The binder covers a target surface where helices and loops present a patch of leucine and phenylalanine side chains among charged ones, next to a short stretch of strand. The target is a type II toxin-antitoxin system RelE/ParE family toxin from Bacillota.

Target sequence: MLFVIEYYTENGICPVFDFIKDQSPKEQAKILREIDLLEEFGLSLGLPHIKKIQGYEDLWELRIKHSSNNFRIFYFCYTGGRFVLLHGIRKTTGKTPSKDLKIADKRRIKYLERSD

The binder is a 65-residue minibinder that meets this surface mainly through its third and fourth helices.

Starting binder sequence: MNYEEAKQFIKERSTDREYKAFMGDENLPKVVKFYLRQFKRGNISLEELEEDIQELIDYVKEQLQ

Structure prediction before any mutation:
């Protein structure tokens, strides 16, 4: 099955692309490489690279590590093997803040409303 | 680095139990092959390739703690 990566865009702004561009060049390259990995394997990729987010209908995280830094890109699986990248964070210690999960979920809902 | 050299890299940095778990995983060997393709295409350096593989080794170590 062919998979496709789509970056969520709203009013000409692409939050995940902007997030990636804020990182160092080596971090950008690693993040993009892991997105390519997701595109190649889809949901069969499994841990440690992807994890389903509990408590949300269809929300996933792509887990990226570079040196001591950890990144998460939240996405969901749209029809036709399309992964829509919704929100990116540089993870510090502790749990993912519920604020960031809500941002990702709101973008997922907006995407579905305007695409369906 | 080719796939046999990558397996040796993993073996040298793993216990026998960890190496067996790594190589027996459904996906980890495939991910190593993906990283090797990036290296052969010139998209990542040898250092970056080794770091990417080490992250997978560390994951296996964590799962076996």
């Amino acid at each position: 099955m062919l998979f496709v990566i789509e970056y969520y865009t709203e009013n000409g702004i692409c939050p995940v692309f902007d997030f990636i561009k804020d990182q160092s060049p080596k971090e950008q390259a690693k993040i993009l490489r892991e997105i390519d990995l997701l595109e190649e394997f889809g949901l069969s990729l499994g841990l440690p690279h992807i994890k389903k987010i509990q408590g949300y209908e269809d929300l996933w995280e792509l887990r990226i590590k570079h040196s001591s830094n950890n990144f998460r890109i939240f996405y969901f699986c749209y029809t036709g093997g399309r992964f829509v990248l919704l929100h990116g964070i540089r993870k510090t210690t502790g749990k993912t803040p519920s604020k960031d999960l809500k941002i990702a979920d709101k973008r997922r809902i907006k995407y579905l409303e305007r695409s369906d | 680095m080719n796939y046999e050299e990558a397996k040796q890299f993993i073996k040298e940095r793993s216990t026998d139990r960890e190496y067996k778990a790594f190589m027996g995983d459904e996906n980890l060997p495939k991910v190593v092959k993906f990283y090797l393709r990036q290296f052969k295409r010139g998209n990542i350096s040898l250092e970056e390739l080794e770091e990417d593989i080490q992250e997978l080794i560390d994951y296996v170590k964590e799962q076996l703690q």

All structures and binding effects here come from computation, not measurement. Each mutant makes one replacement in the parent sequence, meaning the best binder so far.

## Mutant 1: D52S

Problem. True or false: with D52S, the binder no longer binds the target as well as the parent sequence.

Solution. True, it is predicted to bind far less well. Binder D52, in helix 4, forms salt bridges with target K30 and R33. Serine is shorter and uncharged and keeps no steady contact, so the lost charge pairing is the likely cause.

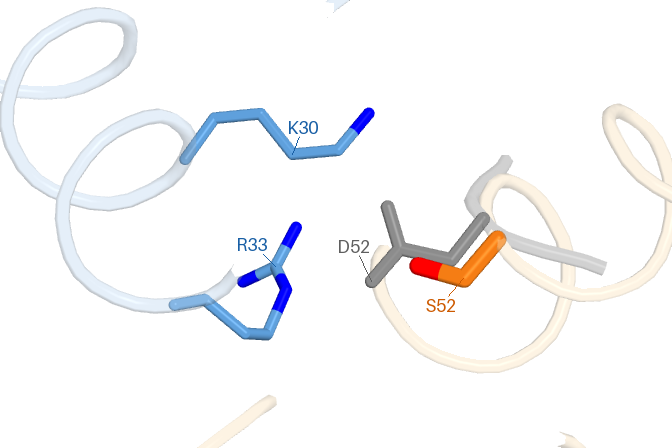
D52S beside target K30 and R33, with the old side chain gray, the new one orange and target residues blue. These views use one predicted model apiece and draw its polar contacts as dashes; the discussion ignores those that don't recur across predictions.

## Mutant 2: E48D

Problem. Relative to the parent sequence, would E48D be expected to raise or lower binding?

Solution. Raise it, most likely. Binder E48, in helix 4, only grazes target R33, whereas aspartate forms a salt bridge with target K26. The shorter side chain apparently puts the same charge in a more useful place. E48D is carried forward.

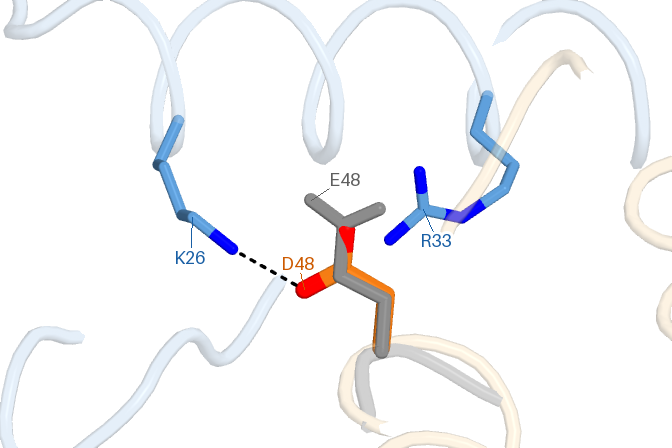
E48D with target K26 and R33.

## Mutant 3: F34R

Problem. Would F34R leave the binder binding any differently from the parent sequence?

Solution. Yes, far more weakly, by prediction. The ring of binder F34, in helix 3, rests against target D36, L37, E40 and F41. With arginine, no reliable bound arrangement emerges. Despite the acids nearby, this site seems to need a nonpolar ring.

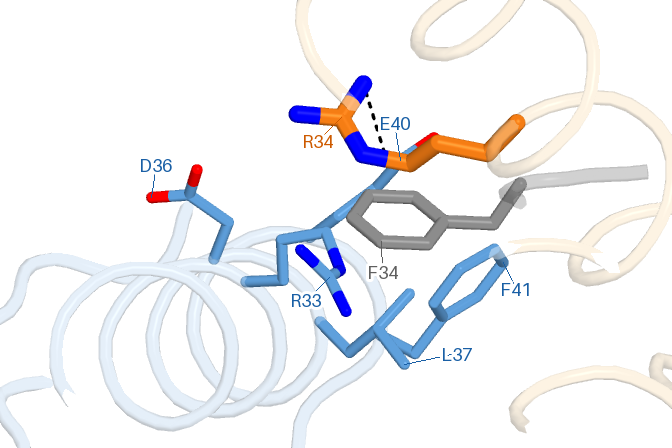
F34R among target R33, D36, L37, E40 and F41.

## Mutant 4: Y59A

Problem. True or false: Y59A makes the binder hold the target less well than the parent sequence does.

Solution. True, modelled binding is weaker. Binder Y59, in helix 4, lies against target loop residues L47 and P48, while alanine reaches only P48. Binder N27 also loses its hydrogen bond to the target L45 backbone. A methyl group is probably too small to cover this loop.

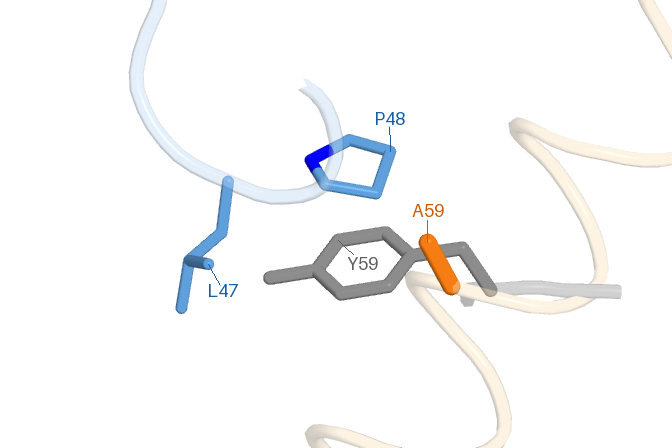
Y59A beside target L47 and P48.

## Mutant 5: F34L

Problem. Should F34L raise or lower binding relative to the parent sequence?

Solution. Lower it greatly, the prediction says. With leucine in place of the ring that touches target D36, L37, E40 and F41, the binder cannot be placed with confidence. Being hydrophobic appears insufficient here, perhaps because a branched side chain cannot match a broad, flat face.

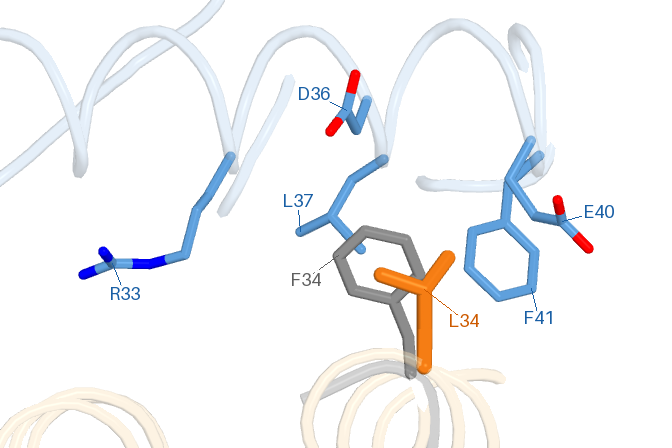
F34L with target R33, D36, L37, E40 and F41.

## Mutant 6: D52G

Problem. Would the D52G mutant bind any differently from the parent sequence?

Solution. Yes, it is computed to bind much more weakly. Glycine has no side chain to pair with target K30 and R33, and the bound arrangement becomes uncertain. It may also loosen helix 4, though the missing charge is what it shares with serine.

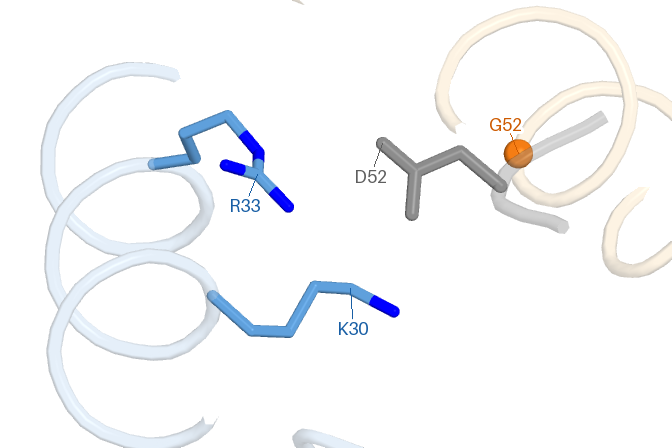
D52G beside target K30 and R33.

## Mutant 7: F34Y

Problem. True or false: with F34Y, binding falls short of that of the parent sequence.

Solution. True, and the predicted drop is large. Tyrosine keeps the contact with target L37 but loses D36, E40 and F41, although binder Y35 now also touches L37. The added hydroxyl plausibly prevents the ring from seating as phenylalanine does.

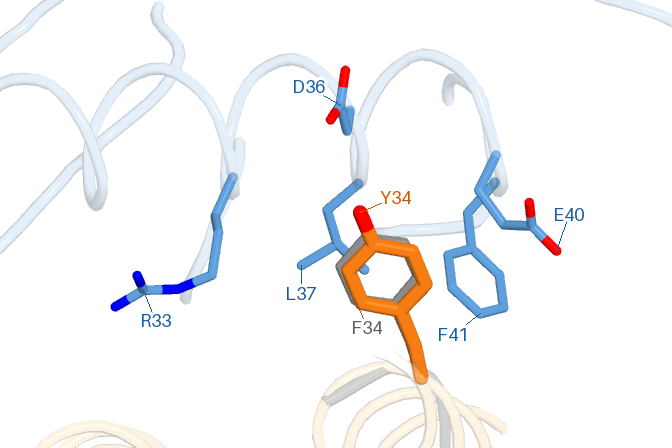
F34Y among target R33, D36, L37, E40 and F41.

## Mutant 8: Y59W

Problem. Compared with the parent sequence, would Y59W be expected to raise or lower binding?

Solution. Neither; predicted binding is about unchanged. Tryptophan covers target L47 and P48 as tyrosine does, and binder D52 adds a packing contact with target K30. The larger ring finds no new partner, and the parent sequence keeps Y59.

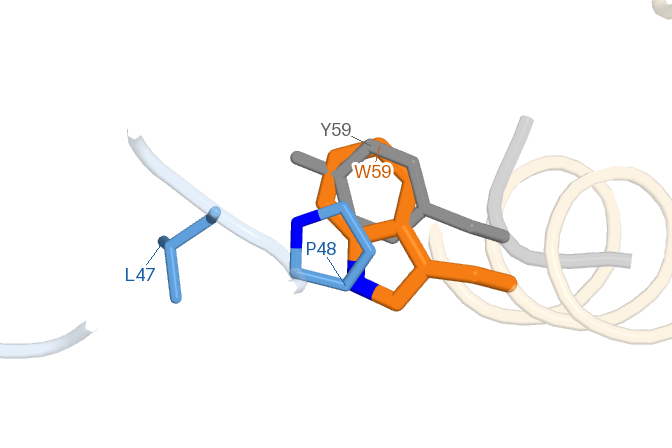
Y59W with target L47 and P48.

## Mutant 9: R37E

Problem. Would R37E make the binder bind any differently from the parent sequence?

Solution. Yes, more weakly, as modelled. Binder R37, in helix 3, forms a salt bridge with target E40. Glutamate makes no lasting contact, presumably because reversing the charge turns attraction into repulsion.

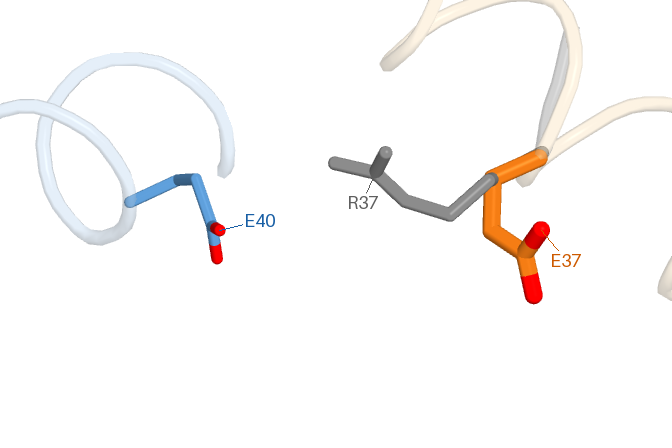
R37E beside target E40.

## Mutant 10: E55N

Problem. True or false: with E55N, the binder no longer binds as well as the parent sequence.

Solution. False; it is predicted to bind better now. Binder E55, in helix 4, forms a salt bridge with target K30 and leans on target K65. Asparagine gives up the bridge, stays against K65 and hydrogen bonds to its backbone. That bond to the strand may be worth more because binder D52 already pairs with target K30. E55N joins E48D in the parent sequence.

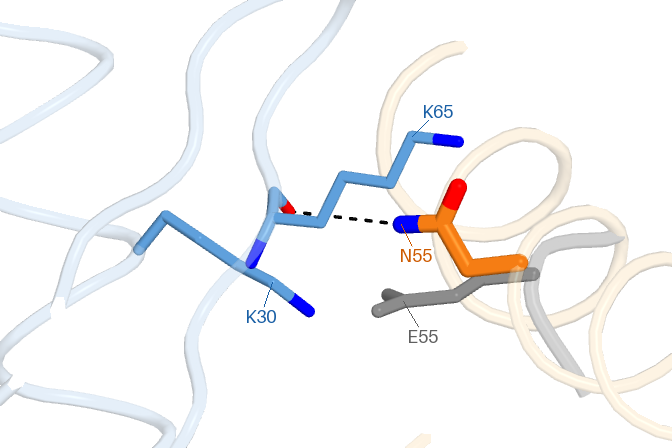
E55N with target K30 and K65.

## Mutant 11: N55Y

Problem. Relative to the parent sequence, is N55Y likely to raise or lower binding?

Solution. It is expected to lower it. Tyrosine touches target P48 and K65 but lacks the backbone hydrogen bond. Elsewhere, binder Y35 gains a hydrogen bond to target H49, and binder L56 meets target P48. These additions apparently do not make up for the lost bond to the strand.

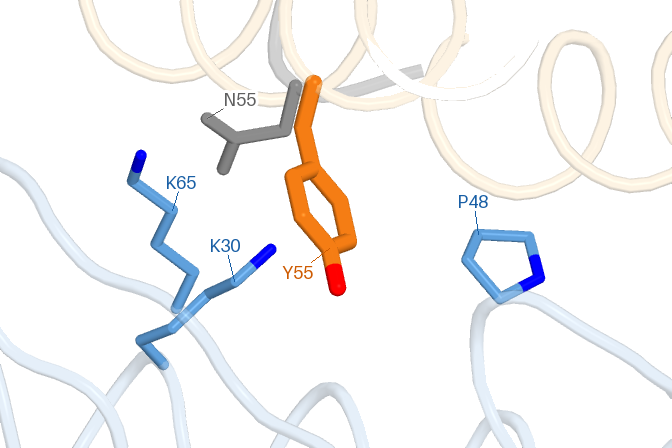
N55Y among target K30, P48 and K65.

## Mutant 12: D58P

Problem. Would D58P leave binding any different from that of the parent sequence?

Solution. Yes, computed binding is far weaker. Neither residue at binder position 58 steadily touches the target, and binder D52 even gains packing against target K30, so the contacts do not explain the result. Proline lacks a backbone amide hydrogen and probably distorts helix 4.

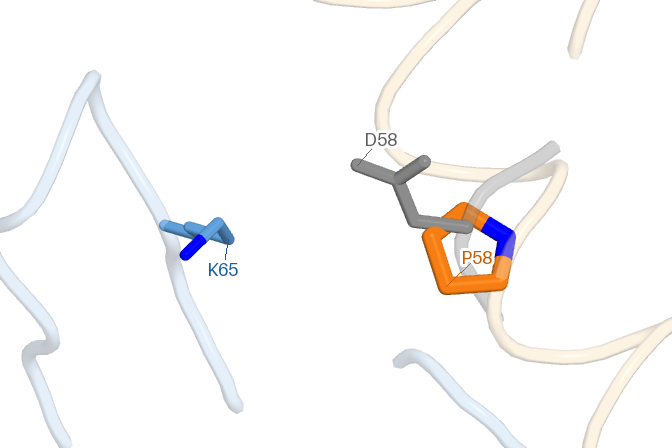
D58P with target K65.

## Mutant 13: E51Q

Problem. True or false: the E51Q mutant binds less well than the parent sequence.

Solution. True, far less well, by prediction. Binder E51, in helix 4, hydrogen bonds to the backbone of target S67. Glutamine is nearly the same size, yet yields no dependable complex. The negative charge may strengthen that bond or complement the basic target surface nearby.

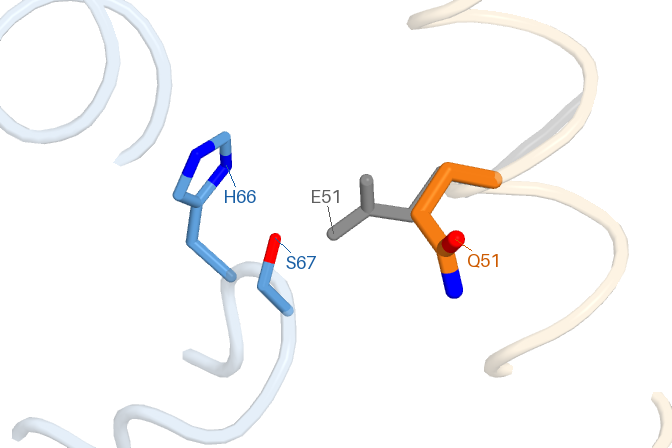
E51Q laid onto the pose of the parent sequence, with target H66 and S67.

## Mutant 14: Y35N

Problem. Would Y35N be expected to raise or lower binding relative to the parent sequence?

Solution. Lower it, most likely. Binder Y35 reaches from helix 3 to hydrogen bond with target E34. Asparagine merely brushes target L37, while binder L56 gains contact with target P48. Though also polar, asparagine seems too short to reach the glutamate.

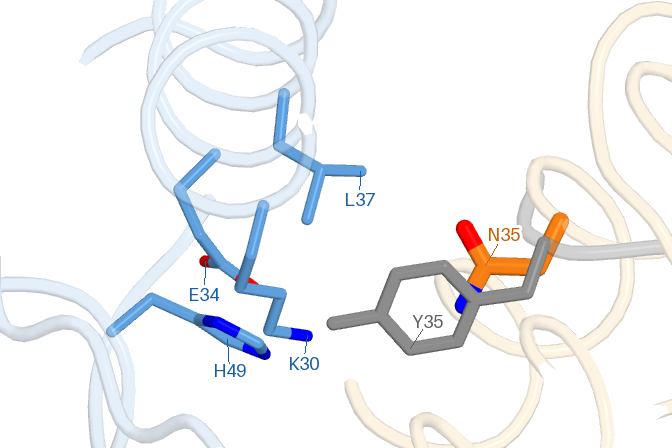
Y35N among target K30, E34, L37 and H49.

## Mutant 15: N27M

Problem. With N27M, would the binder bind any differently from the parent sequence?

Solution. Yes, more strongly, as modelled. Binder N27, in helix 3, hydrogen bonds to the backbone of target S44 and L45. Methionine instead nestles against both and reaches target F41. Covering this largely nonpolar patch with a flexible, hydrophobic side chain appears to outweigh the lost bonds. N27M is carried forward.

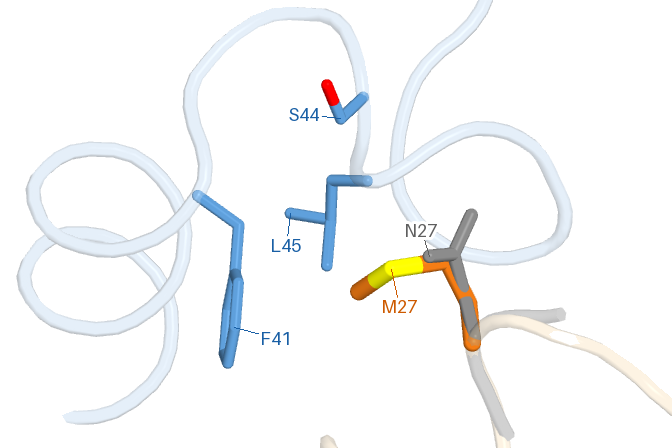
N27M beside target F41, S44 and L45.

## Mutant 16: Y59F

Problem. True or false: with Y59F, the binder no longer matches the parent sequence in binding.

Solution. False; it is predicted to bind about as well. Phenylalanine preserves the contacts with target L47 and P48. Together with the tryptophan and alanine results, this suggests that the ring matters and the hydroxyl is dispensable. Y59 stays.

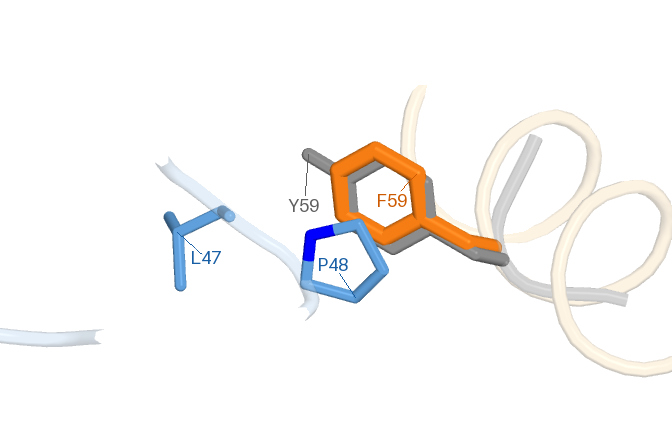
Y59F with target L47 and P48.

## Mutant 17: D48Q

Problem. Set against the parent sequence, should D48Q raise or lower binding?

Solution. Lower it sharply, according to the computation. Neutral glutamine cannot reproduce the salt bridge from binder D48 to target K26, and the binder finds no convincing placement. Since glutamate also trails aspartate, both charge and length probably count.

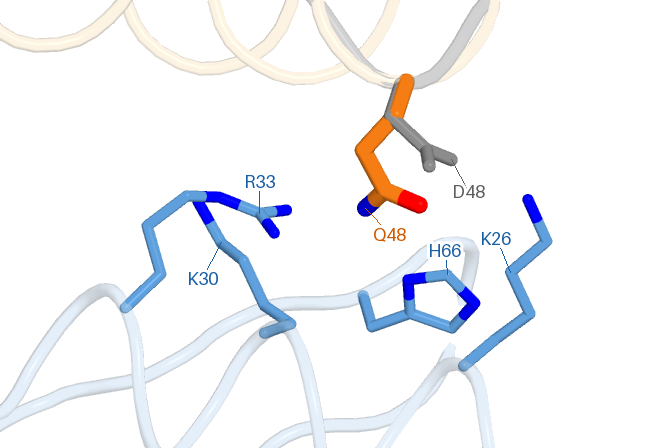
D48Q laid onto the pose of the parent sequence, with target K26, K30, R33 and H66.

## Mutant 18: D48W

Problem. Would D48W leave the binder binding any differently from the parent sequence?

Solution. Yes, it is expected to bind far more weakly. Tryptophan settles against target A29 and K30, but the salt bridge to target K26 is gone. Bulk seems a poor substitute for negative charge on this basic stretch of helix.

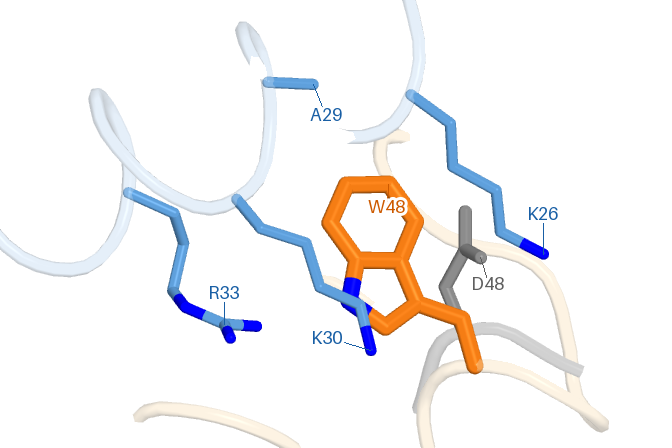
D48W among target K26, A29, K30 and R33.

## Mutant 19: D52G

Problem. True or false: now that the parent sequence also carries N27M/E55N, D52G weakens its binding.

Solution. True, predicted binding again falls steeply. Without the aspartate that bridges target K30 and R33, no trustworthy complex emerges. The gains at binder positions 27 and 55 apparently cannot compensate.

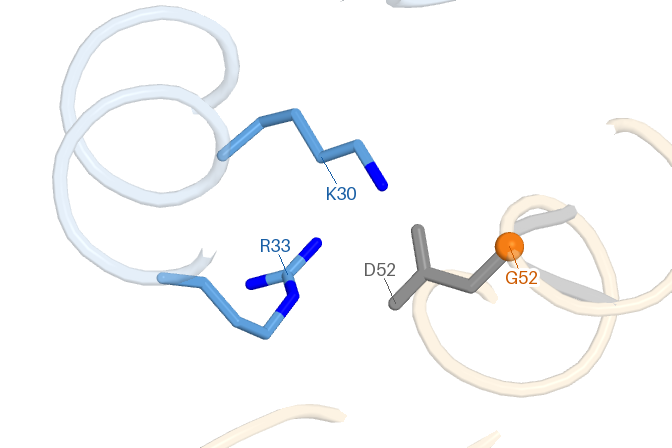
D52G laid onto the pose of the parent sequence, with target K30 and R33.

## What the target wants

The best design overall is N27M/E48D/E55N. It is predicted to bind far better than the starting binder, with a confidently modelled interface.

Final binder sequence: MNYEEAKQFIKERSTDREYKAFMGDEMLPKVVKFYLRQFKRGNISLEDLEEDIQNLIDYVKEQLQ

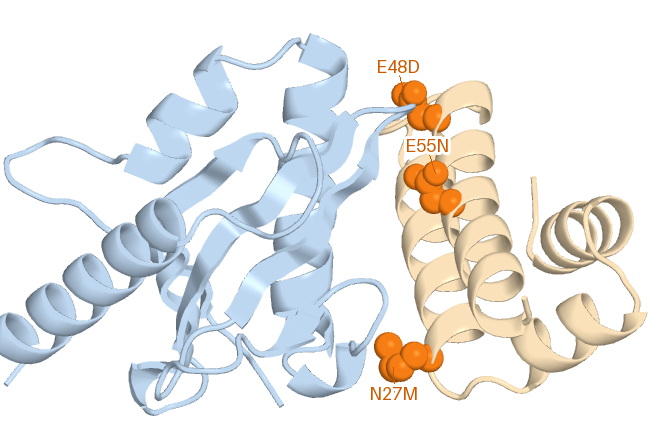
The final complex, with the target pale blue, the binder pale orange and the N27M/E48D/E55N side chains as orange spheres.

On binder helix 4, the predictions favor acidic side chains: D48 for target K26, D52 for target K30 and R33, and E51 for the backbone of target S67. They also favor a small amide at position 55 to bond with the target K65 backbone, and an aromatic ring at 59 over target L47 and P48, where tyrosine, phenylalanine and tryptophan serve about equally.

On binder helix 3, they favor methionine at 27 against target F41, S44 and L45, phenylalanine at 34 over target L37 and its neighbors, tyrosine at 35 for target E34, and a positive charge at 37 for target E40.

The predictions argue against neutralizing the binder's acids at 48, 51 and 52, reversing the charge at 37, shrinking 35 or 59, placing a bulky ring at 55, or putting proline within helix 4. At binder position 34, they disfavor even close relatives of phenylalanine such as leucine and tyrosine.